The binder covered a largely helical surface of SufE, a bacterial Fe-S metabolism protein, where a patch of nonpolar side chains was bordered by charged residues and exposed backbone. All structures and binding effects described here came from evaluating computer-modelled interfaces, and none was measured.

Target sequence: MTLSEKRDALVETFTLLPDDEERFRHLLTLGRRYAALDARYHTDDRLLPGCISRLWLQPELRDGRCYFHMDADAQISKGIAALMCDFYNGETPADILATEPDFLAEVGLPQALSANRSNALASLRRYIKAFAQSCLQPASA

Starting binder, a 79-residue minibinder: NSFLSSSELREELKKEVKRLMMIFLKMDLSFKEAYNIVKEIVTDSGDKALLKVFEENYEELKKLEKEAEEEKKKRRKKQ

The two are predicted to dock like this:
Amino acid sequence: MTLSEKRDALVETFTLLPDDEERFRHLLTLGRRYAALDARYHTDDRLLPGCISRLWLQPELRDGRCYFHMDADAQISKGIAALMCDFYNGETPADILATEPDFLAEVGLPQALSANRSNALASLRRYIKAFAQSCLQPASA
Amino acid sequence: NSFLSSSELREELKKEVKRLMMIFLKMDLSFKEAYNIVKEIVTDSGDKALLKVFEENYEELKKLEKEAEEEKKKRRKKQ
Repeated sequence: MTLSEKRDALVETFTLLPDDEERFRHLLTLGRRYAALDARYHTDDRLLPGCISRLWLQPELRDGRCYFHMDADAQISKGIAALMCDFYNGETPADILATEPDFLAEVGLPQALSANRSNALASLRRYIKAFAQSCLQPASA
Repeated sequence: NSFLSSSELREELKKEVKRLMMIFLKMDLSFKEAYNIVKEIVTDSGDKALLKVFEENYEELKKLEKEAEEEKKKRRKKQ
């Protein structure tokens, strides 16, 4: 499945939901699919900067593809982060760098969430892009 | 569109926090879990008046548990 097809599927899933209750339910479900990180990984160096709620990230390069493990101390924040992680998980570093997460403007998140999410999402985007870039760098001699 | 008195504004804000609480109480969430989710939403909105009304009306929001349980029972019977 291409990133474009994956984007379209994520947008379609949300737009078929009939009301805010089902959209909130789906967000919570997405976040719950991310297993809690072991307490030893709840470290300051894994915290995403610039977020009101705490969001921890643990990236992995496996078989040439990036995977983003994530935990959060707030359930809506975890669900919103899960949307972006789901978009990029299993993709190559090159494809991650080439593709913006513009689908977030199209999903139609519940109206109560329309304000003040841009800084956290921008920080998460920057983190994901930085990891993908690091995967393309040769190791230090 | 209309001008609201201070008490009318507080009642409209109370209706909104009750609406949000009912959304999550109708899920398989404890009252504490639902309350914390709505607190996250209201805090992140930046609306200080809404947050104040939310925190000031804890006991009235807690009364919604029974209403939510009755609505969940109706859904299960329709399935």

At the start, I23, F24 and M27 of binder helix 1 lay against the target helix bearing E21, F24, R25 and L28, while binder K26 and R75 formed salt bridges with E21. On helix 2, I37 and I41 met target I76, E40 hydrogen-bonded to the backbone of target Q75, I76 and S77, and D44 paired with target R117. Each design was built from the best one so far, the incumbent, and compared with it. All substitutions were in the binder.

## Design 1

I23S+I41Y+D44E+R75L ranked far worse than the starting design. The binder could not be placed reliably, so its new contacts were unknown. I23 and I41 had both rested on target F24, and a small polar serine or a bulky tyrosine may have spoiled that fit. Leucine also could not replace the R75 salt bridge.

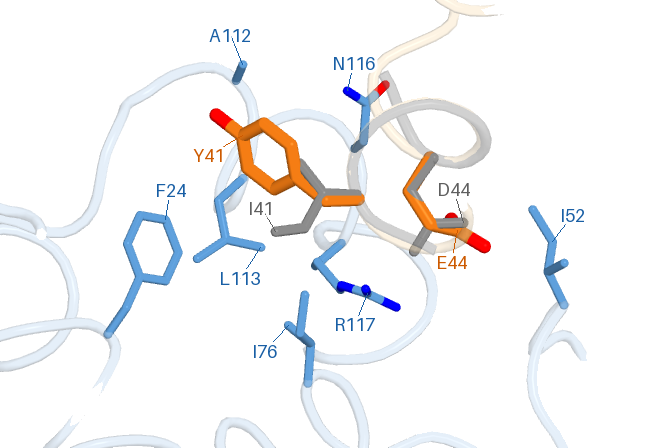
D44E and I41Y near target F24, I76, L113 and R117, with old side chains in gray, new ones in orange and target residues in blue. Only one of the repeated predictions is pictured each time, with dashes for its possible hydrogen bonds; the text follows the consensus of the predictions, so the two can differ.

## Design 2

With R19Q+M27Q+E40T+R75Y, predicted affinity fell sharply. The binder sat differently, with Q19 hydrogen-bonded to the backbone of target D45 and L47, and Q27 against target S134. T40 and Y75 made no stable contact, suggesting that the substitutions had together removed anchors for the original site.

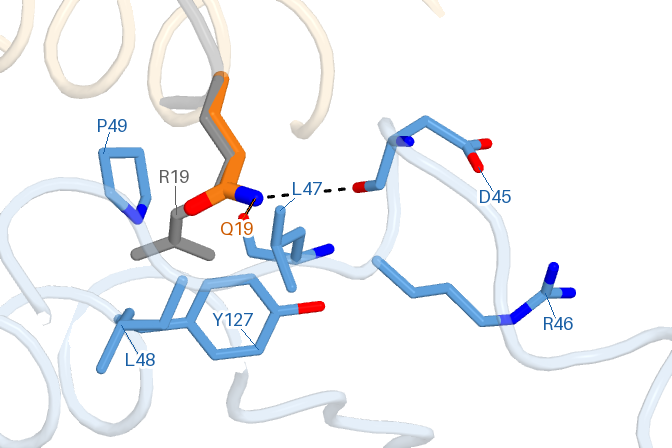
R19Q near target D45, L47, P49 and Y127, with the earlier binder superimposed on the new placement.

## Design 3

G46N left predicted affinity about the same, and the incumbent was retained. This loop position only grazed target N116, whether it held glycine or asparagine.

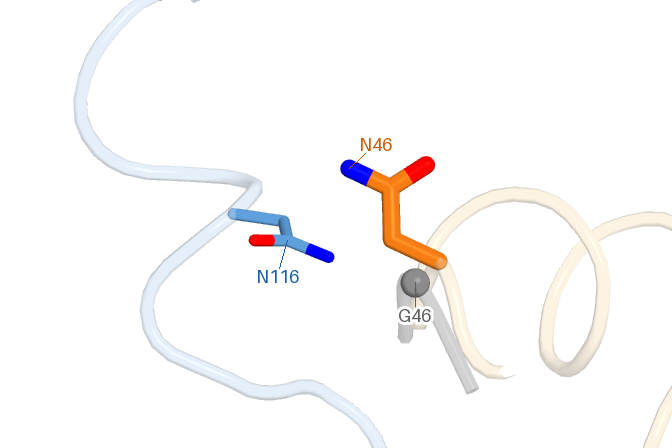
G46N beside target N116.

## Design 4

I23V+K26R+L29F+R75K was a poorer predicted binder. R26 touched target E21 and K75 brushed it, but neither kept the earlier salt bridge, and F29 remained peripheral. The binder shifted, gaining contacts with target D20, P110 and I52 while E40 lost its hydrogen bond to target Q75. The individual effects could not be separated.

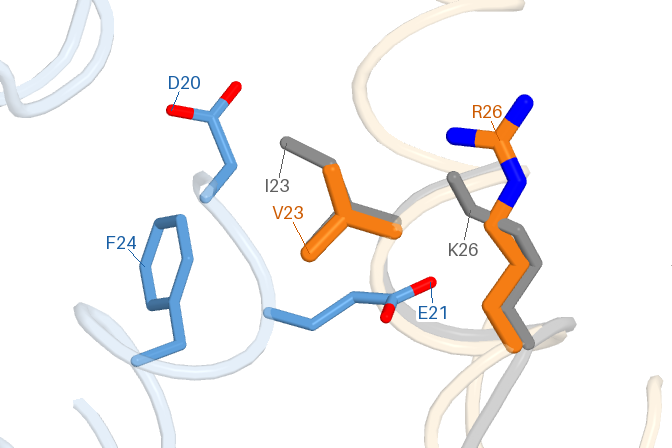
I23V and K26R near target D20, E21 and F24, with the earlier binder superimposed on the new placement.

## Design 5

The predicted effect of I23Y+F24Y+E40L+D44S was strongly negative, and no dependable complex emerged. Leucine could not supply the hydrogen bonds that E40 had made to the target backbone, nor serine the salt bridge to target R117. The tyrosines may also have crowded target F24.

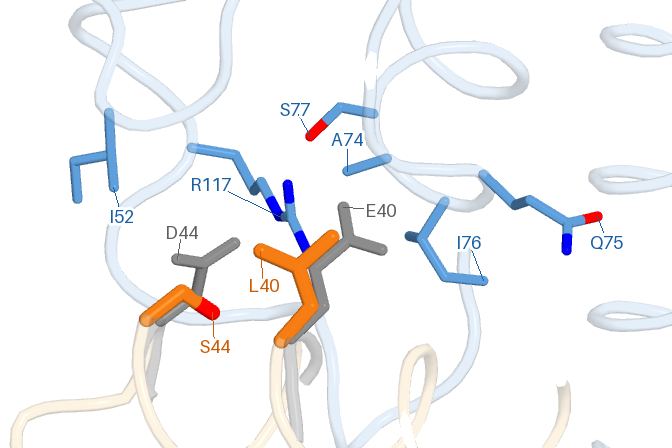
E40L and D44S, overlaid on the earlier complex, near target Q75, I76, S77 and R117.

## Design 6

M27L ranked worse. Leucine still lay against target F24 and R25 but no longer reached E21, and binder E40 lost its hydrogen bond to target Q75. The longer, unbranched methionine probably followed the surface of this target helix more closely.

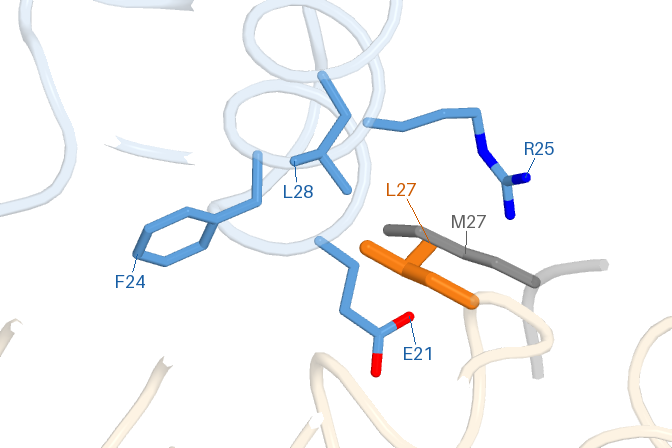
M27L among target E21, F24, R25 and L28.

## Design 7

Predicted affinity fell with I23V alone. Isoleucine had contacted target E21 and F24, whereas valine, one carbon smaller, met only E21. The likely cost was the lost nonpolar contact with the aromatic ring.

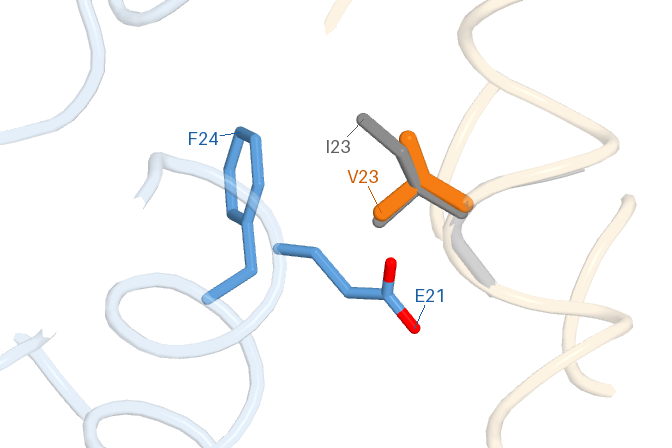
I23V beside target E21 and F24.

## Design 8

M27R+I37V+D44S+R75I was a much poorer predicted binder, and its position on the target was uncertain. The substitutions removed the charges that had paired with target R117 and E21 and shortened a side chain that had met target L28 and I76. Arginine at position 27 may also have been repelled by target R25.

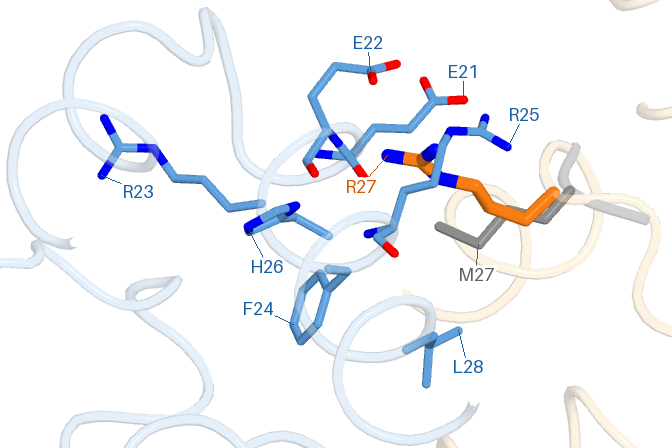
M27R, overlaid on the earlier complex, near target E21, F24, R25 and L28.

## Design 9

L29W had a large negative predicted effect. The loop leucine had only skimmed target L28 and R32. Tryptophan pressed against target L28, while binder I37 lost its contact with that residue. The indole may have been too bulky here, although these modest contact changes did not fully explain so large a drop.

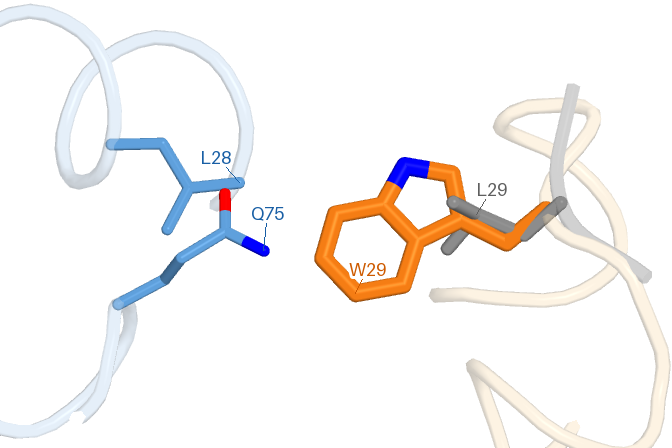
L29W near target L28 and Q75, with the earlier binder superimposed on the new placement.

## Design 10

F24M+K26E+E40Q+R75F ranked far worse and gave no trustworthy arrangement on the target. Target E21 was left without its basic partners, K26 and R75, and the new glutamate at position 26 would be expected to repel it. Losing the binder's F24 ring and E40 charge may have added to the cost.

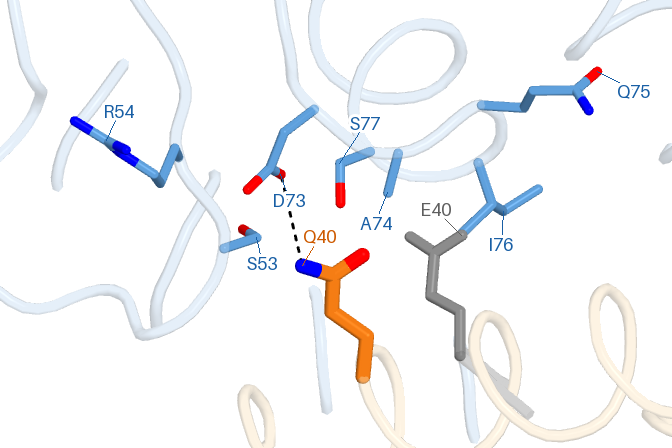
E40Q near target A74, Q75, I76 and S77.

## Design 11

For F24T+L29I+I37V+I41L, predicted affinity fell steeply, and the binding mode was unresolved. Binder F24, I37 and I41 had together covered target F24, L28, I76 and L113. No charge was altered, which suggested that this patch was sensitive to side-chain size and shape.

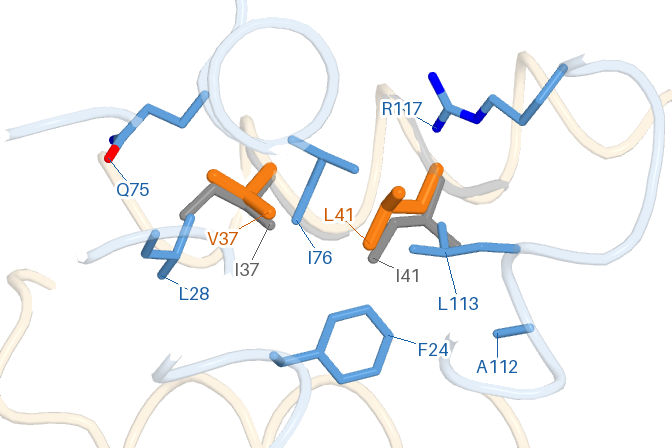
I41L and I37V, overlaid on the earlier complex, near target F24, L28, I76 and L113.

## Design 12

K26R ranked better and became the incumbent. On helix 1, lysine had formed a salt bridge with target E21. Arginine kept that bridge and also lay against the glutamate, plausibly because of its longer reach and broad guanidinium group. The same substitution had appeared in the poorer design 4, showing how a combination can conceal a useful change.

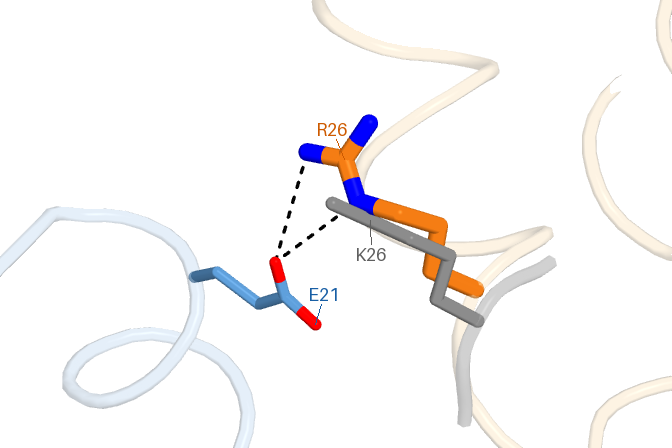
K26R beside target E21.

## Design 13

Adding E40K to the new incumbent gave a far poorer predicted binder. Glutamate had hydrogen-bonded to the backbone of target I76 and S77 and to the S77 side chain. Lysine bonded to target S53 instead, and binder F24 and I37 lost contact with target I76. The site apparently favored a hydrogen-bond acceptor, a role that the lysine side chain cannot fill.

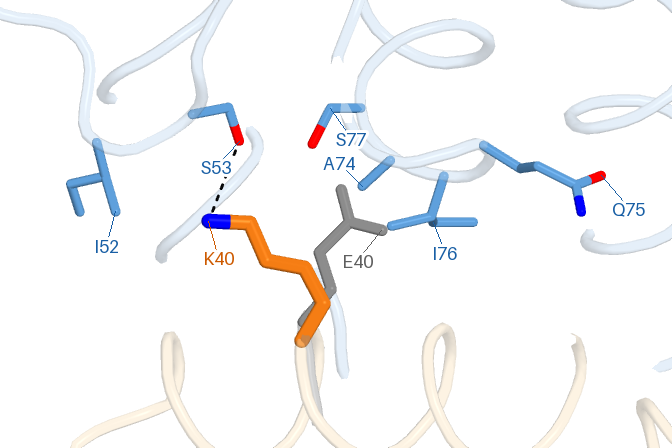
E40K near target S53, A74, I76 and S77.

## Design 14

Predicted affinity rose with L29F+I37L+D44F+L51K, and all four substitutions were carried forward alongside K26R. In the preceding incumbent, D44 had no longer paired with target R117 and only brushed I52. F44 settled among target I80, L113, S118, A120 and L121, and its backbone hydrogen-bonded to S118. F29 made firmer contact with target L28, L37 kept target Q75 and I76 but not L28, and position 51 on helix 3 remained without a stable contact.

The binder also shifted, gaining contacts with target D20, P110 and A112, while its F24 left target L28 and I76 and its E40 lost the bond to the S77 backbone. Burial of the F44 ring in a mostly nonpolar pocket was a plausible source of the gain, but no design isolated it.

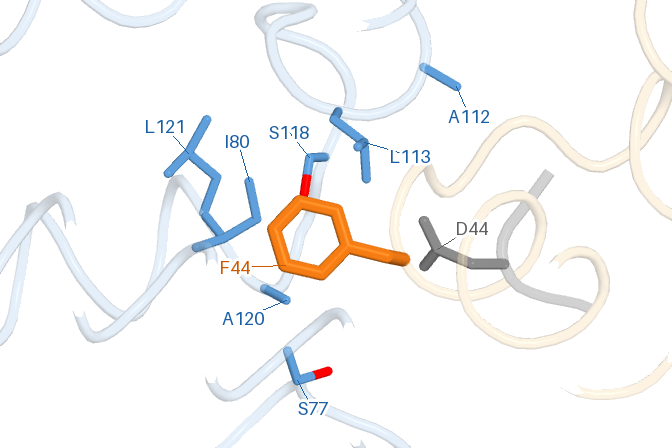
D44F among target I80, L113, S118, A120 and L121.

## Design 15

R26F+E40L+F44E+S45I ranked far below this incumbent, and no reliable interface was obtained. A charged glutamate was probably ill suited to the pocket that had held F44, and leucine could not reproduce the E40 hydrogen bonds. The design also removed a positive charge beside target E21 and enlarged the side chain facing target A112.

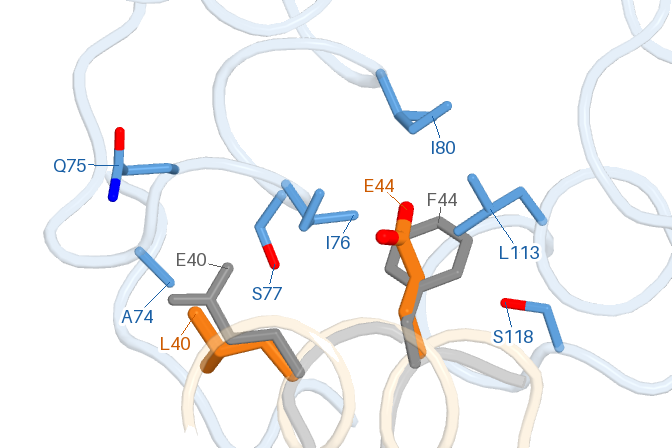
F44E and E40L, overlaid on the earlier complex, near target Q75, I76, I80 and L113.

## Design 16

L37E+E40I+D47E+R75E had a strongly negative predicted effect. In a shifted complex, E37 took over the hydrogen bonds to the backbone of target Q75 and I76, and I40 lay against target S53 and A74. The salt bridges from binder D47 to target R117 and from binder R75 to target E21 disappeared. Relocating the carboxylate apparently did not offset the other changes.

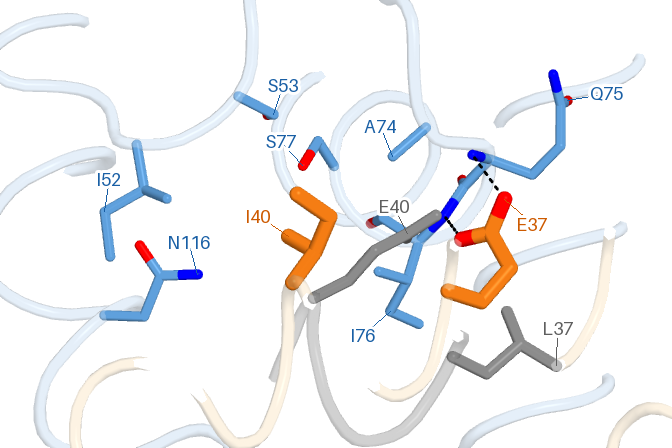
E40I and L37E near target S53, A74, Q75 and I76.

## Design 17

K52E ranked about level with the incumbent and was not kept. Neither side chain at this helix 3 position engaged the target consistently, which probably explained why reversing the charge mattered so little.

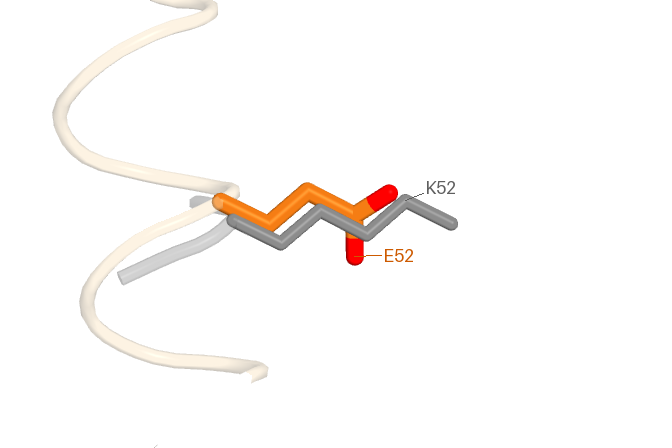
K52E, with no target residue near enough to be drawn.

## Design 18

L37F+E40W+G46A+R75L was a much poorer predicted binder, with no well-defined placement. Large rings at positions 37 and 40 may have crowded target Q75 and I76. The design also gave up the E40 carboxylate and the R75 charge that had paired with target E21, whereas G46 had only grazed target R117.

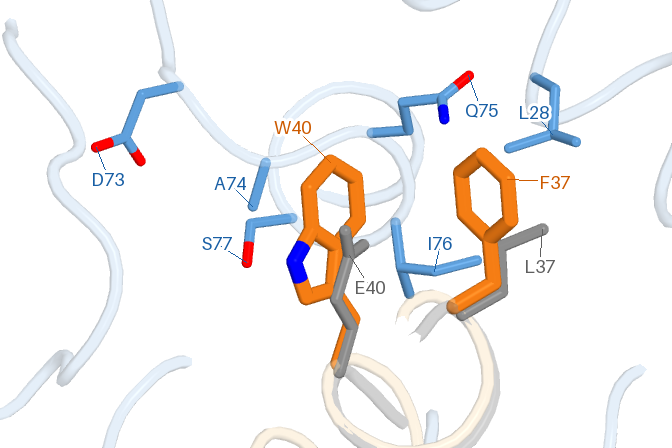
E40W and L37F, overlaid on the earlier complex, near target A74, Q75, I76 and S77.

## Design 19

With L37Q, predicted affinity fell a long way. Leucine had rested on target Q75 and I76. Glutamine kept the I76 contact and hydrogen-bonded to its backbone, but binder E40 lost its bond to target Q75, R26 left target E21, and D47 no longer paired with target R117. The amide may have competed with E40 for the same stretch of backbone.

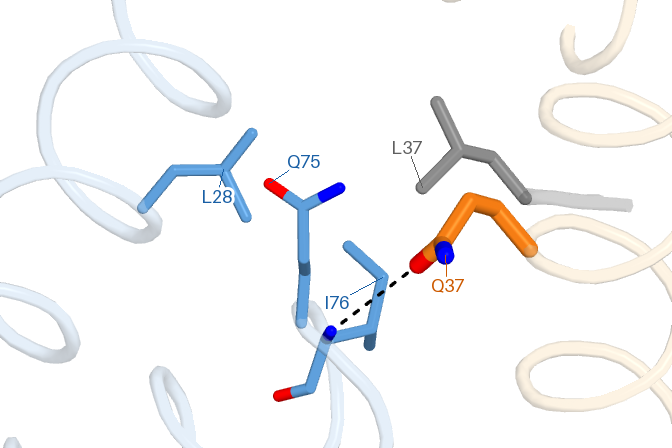
L37Q near target L28, Q75 and I76.

## Final design

The best design overall was design 14, which carried K26R+L29F+I37L+D44F+L51K relative to the starting binder and ranked far better than it. Its interface was predicted with confidence.

Final sequence: NSFLSSSELREELKKEVKRLMMIFLRMDFSFKEAYNLVKEIVTFSGDKALKKVFEENYEELKKLEKEAEEEKKKRRKKQ

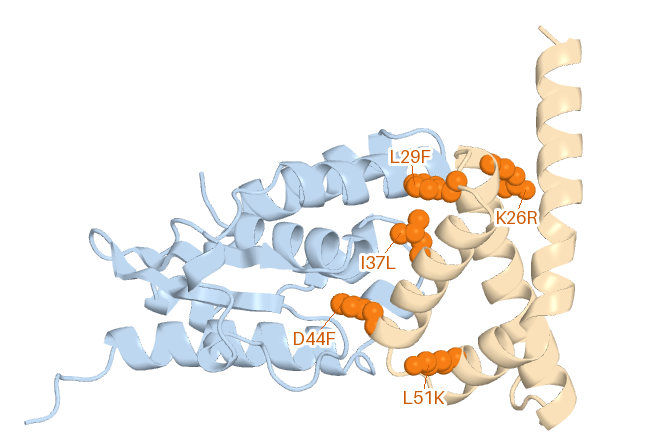
The whole final complex, with the target in pale blue, the binder in pale orange and side chains that differ from the start as orange spheres.

## What the predictions favored

On helix 2, the predictions favored a glutamate at position 40, hydrogen-bonded to the backbone of target Q75 and I76 and flanked by nonpolar side chains. Every design that replaced E40 ranked far worse, although only lysine was tested alone. The best designs had leucine or isoleucine at 37 and isoleucine at 41 against target I76. Phenylalanine at 44 occupied the pocket formed by target I80, L113, A120 and L121, and phenylalanine at loop position 29 met target L28, but the support for both came from a combined design.

On helix 1, the favored binder covered target F24 with its own I23, F24 and M27, and arginine was preferred to lysine at 26. Complementary charges lined the rim, with binder R19 at target D20, R26 and R75 at target E21, and D47 at target R117.

The predictions argued against lysine at 40, polar side chains at 37, tryptophan at 29 and even the conservative I23V and M27L. Designs that replaced R75 also ranked lower, always alongside other substitutions, whereas single changes at the peripheral positions 46 and 52 made little predicted difference.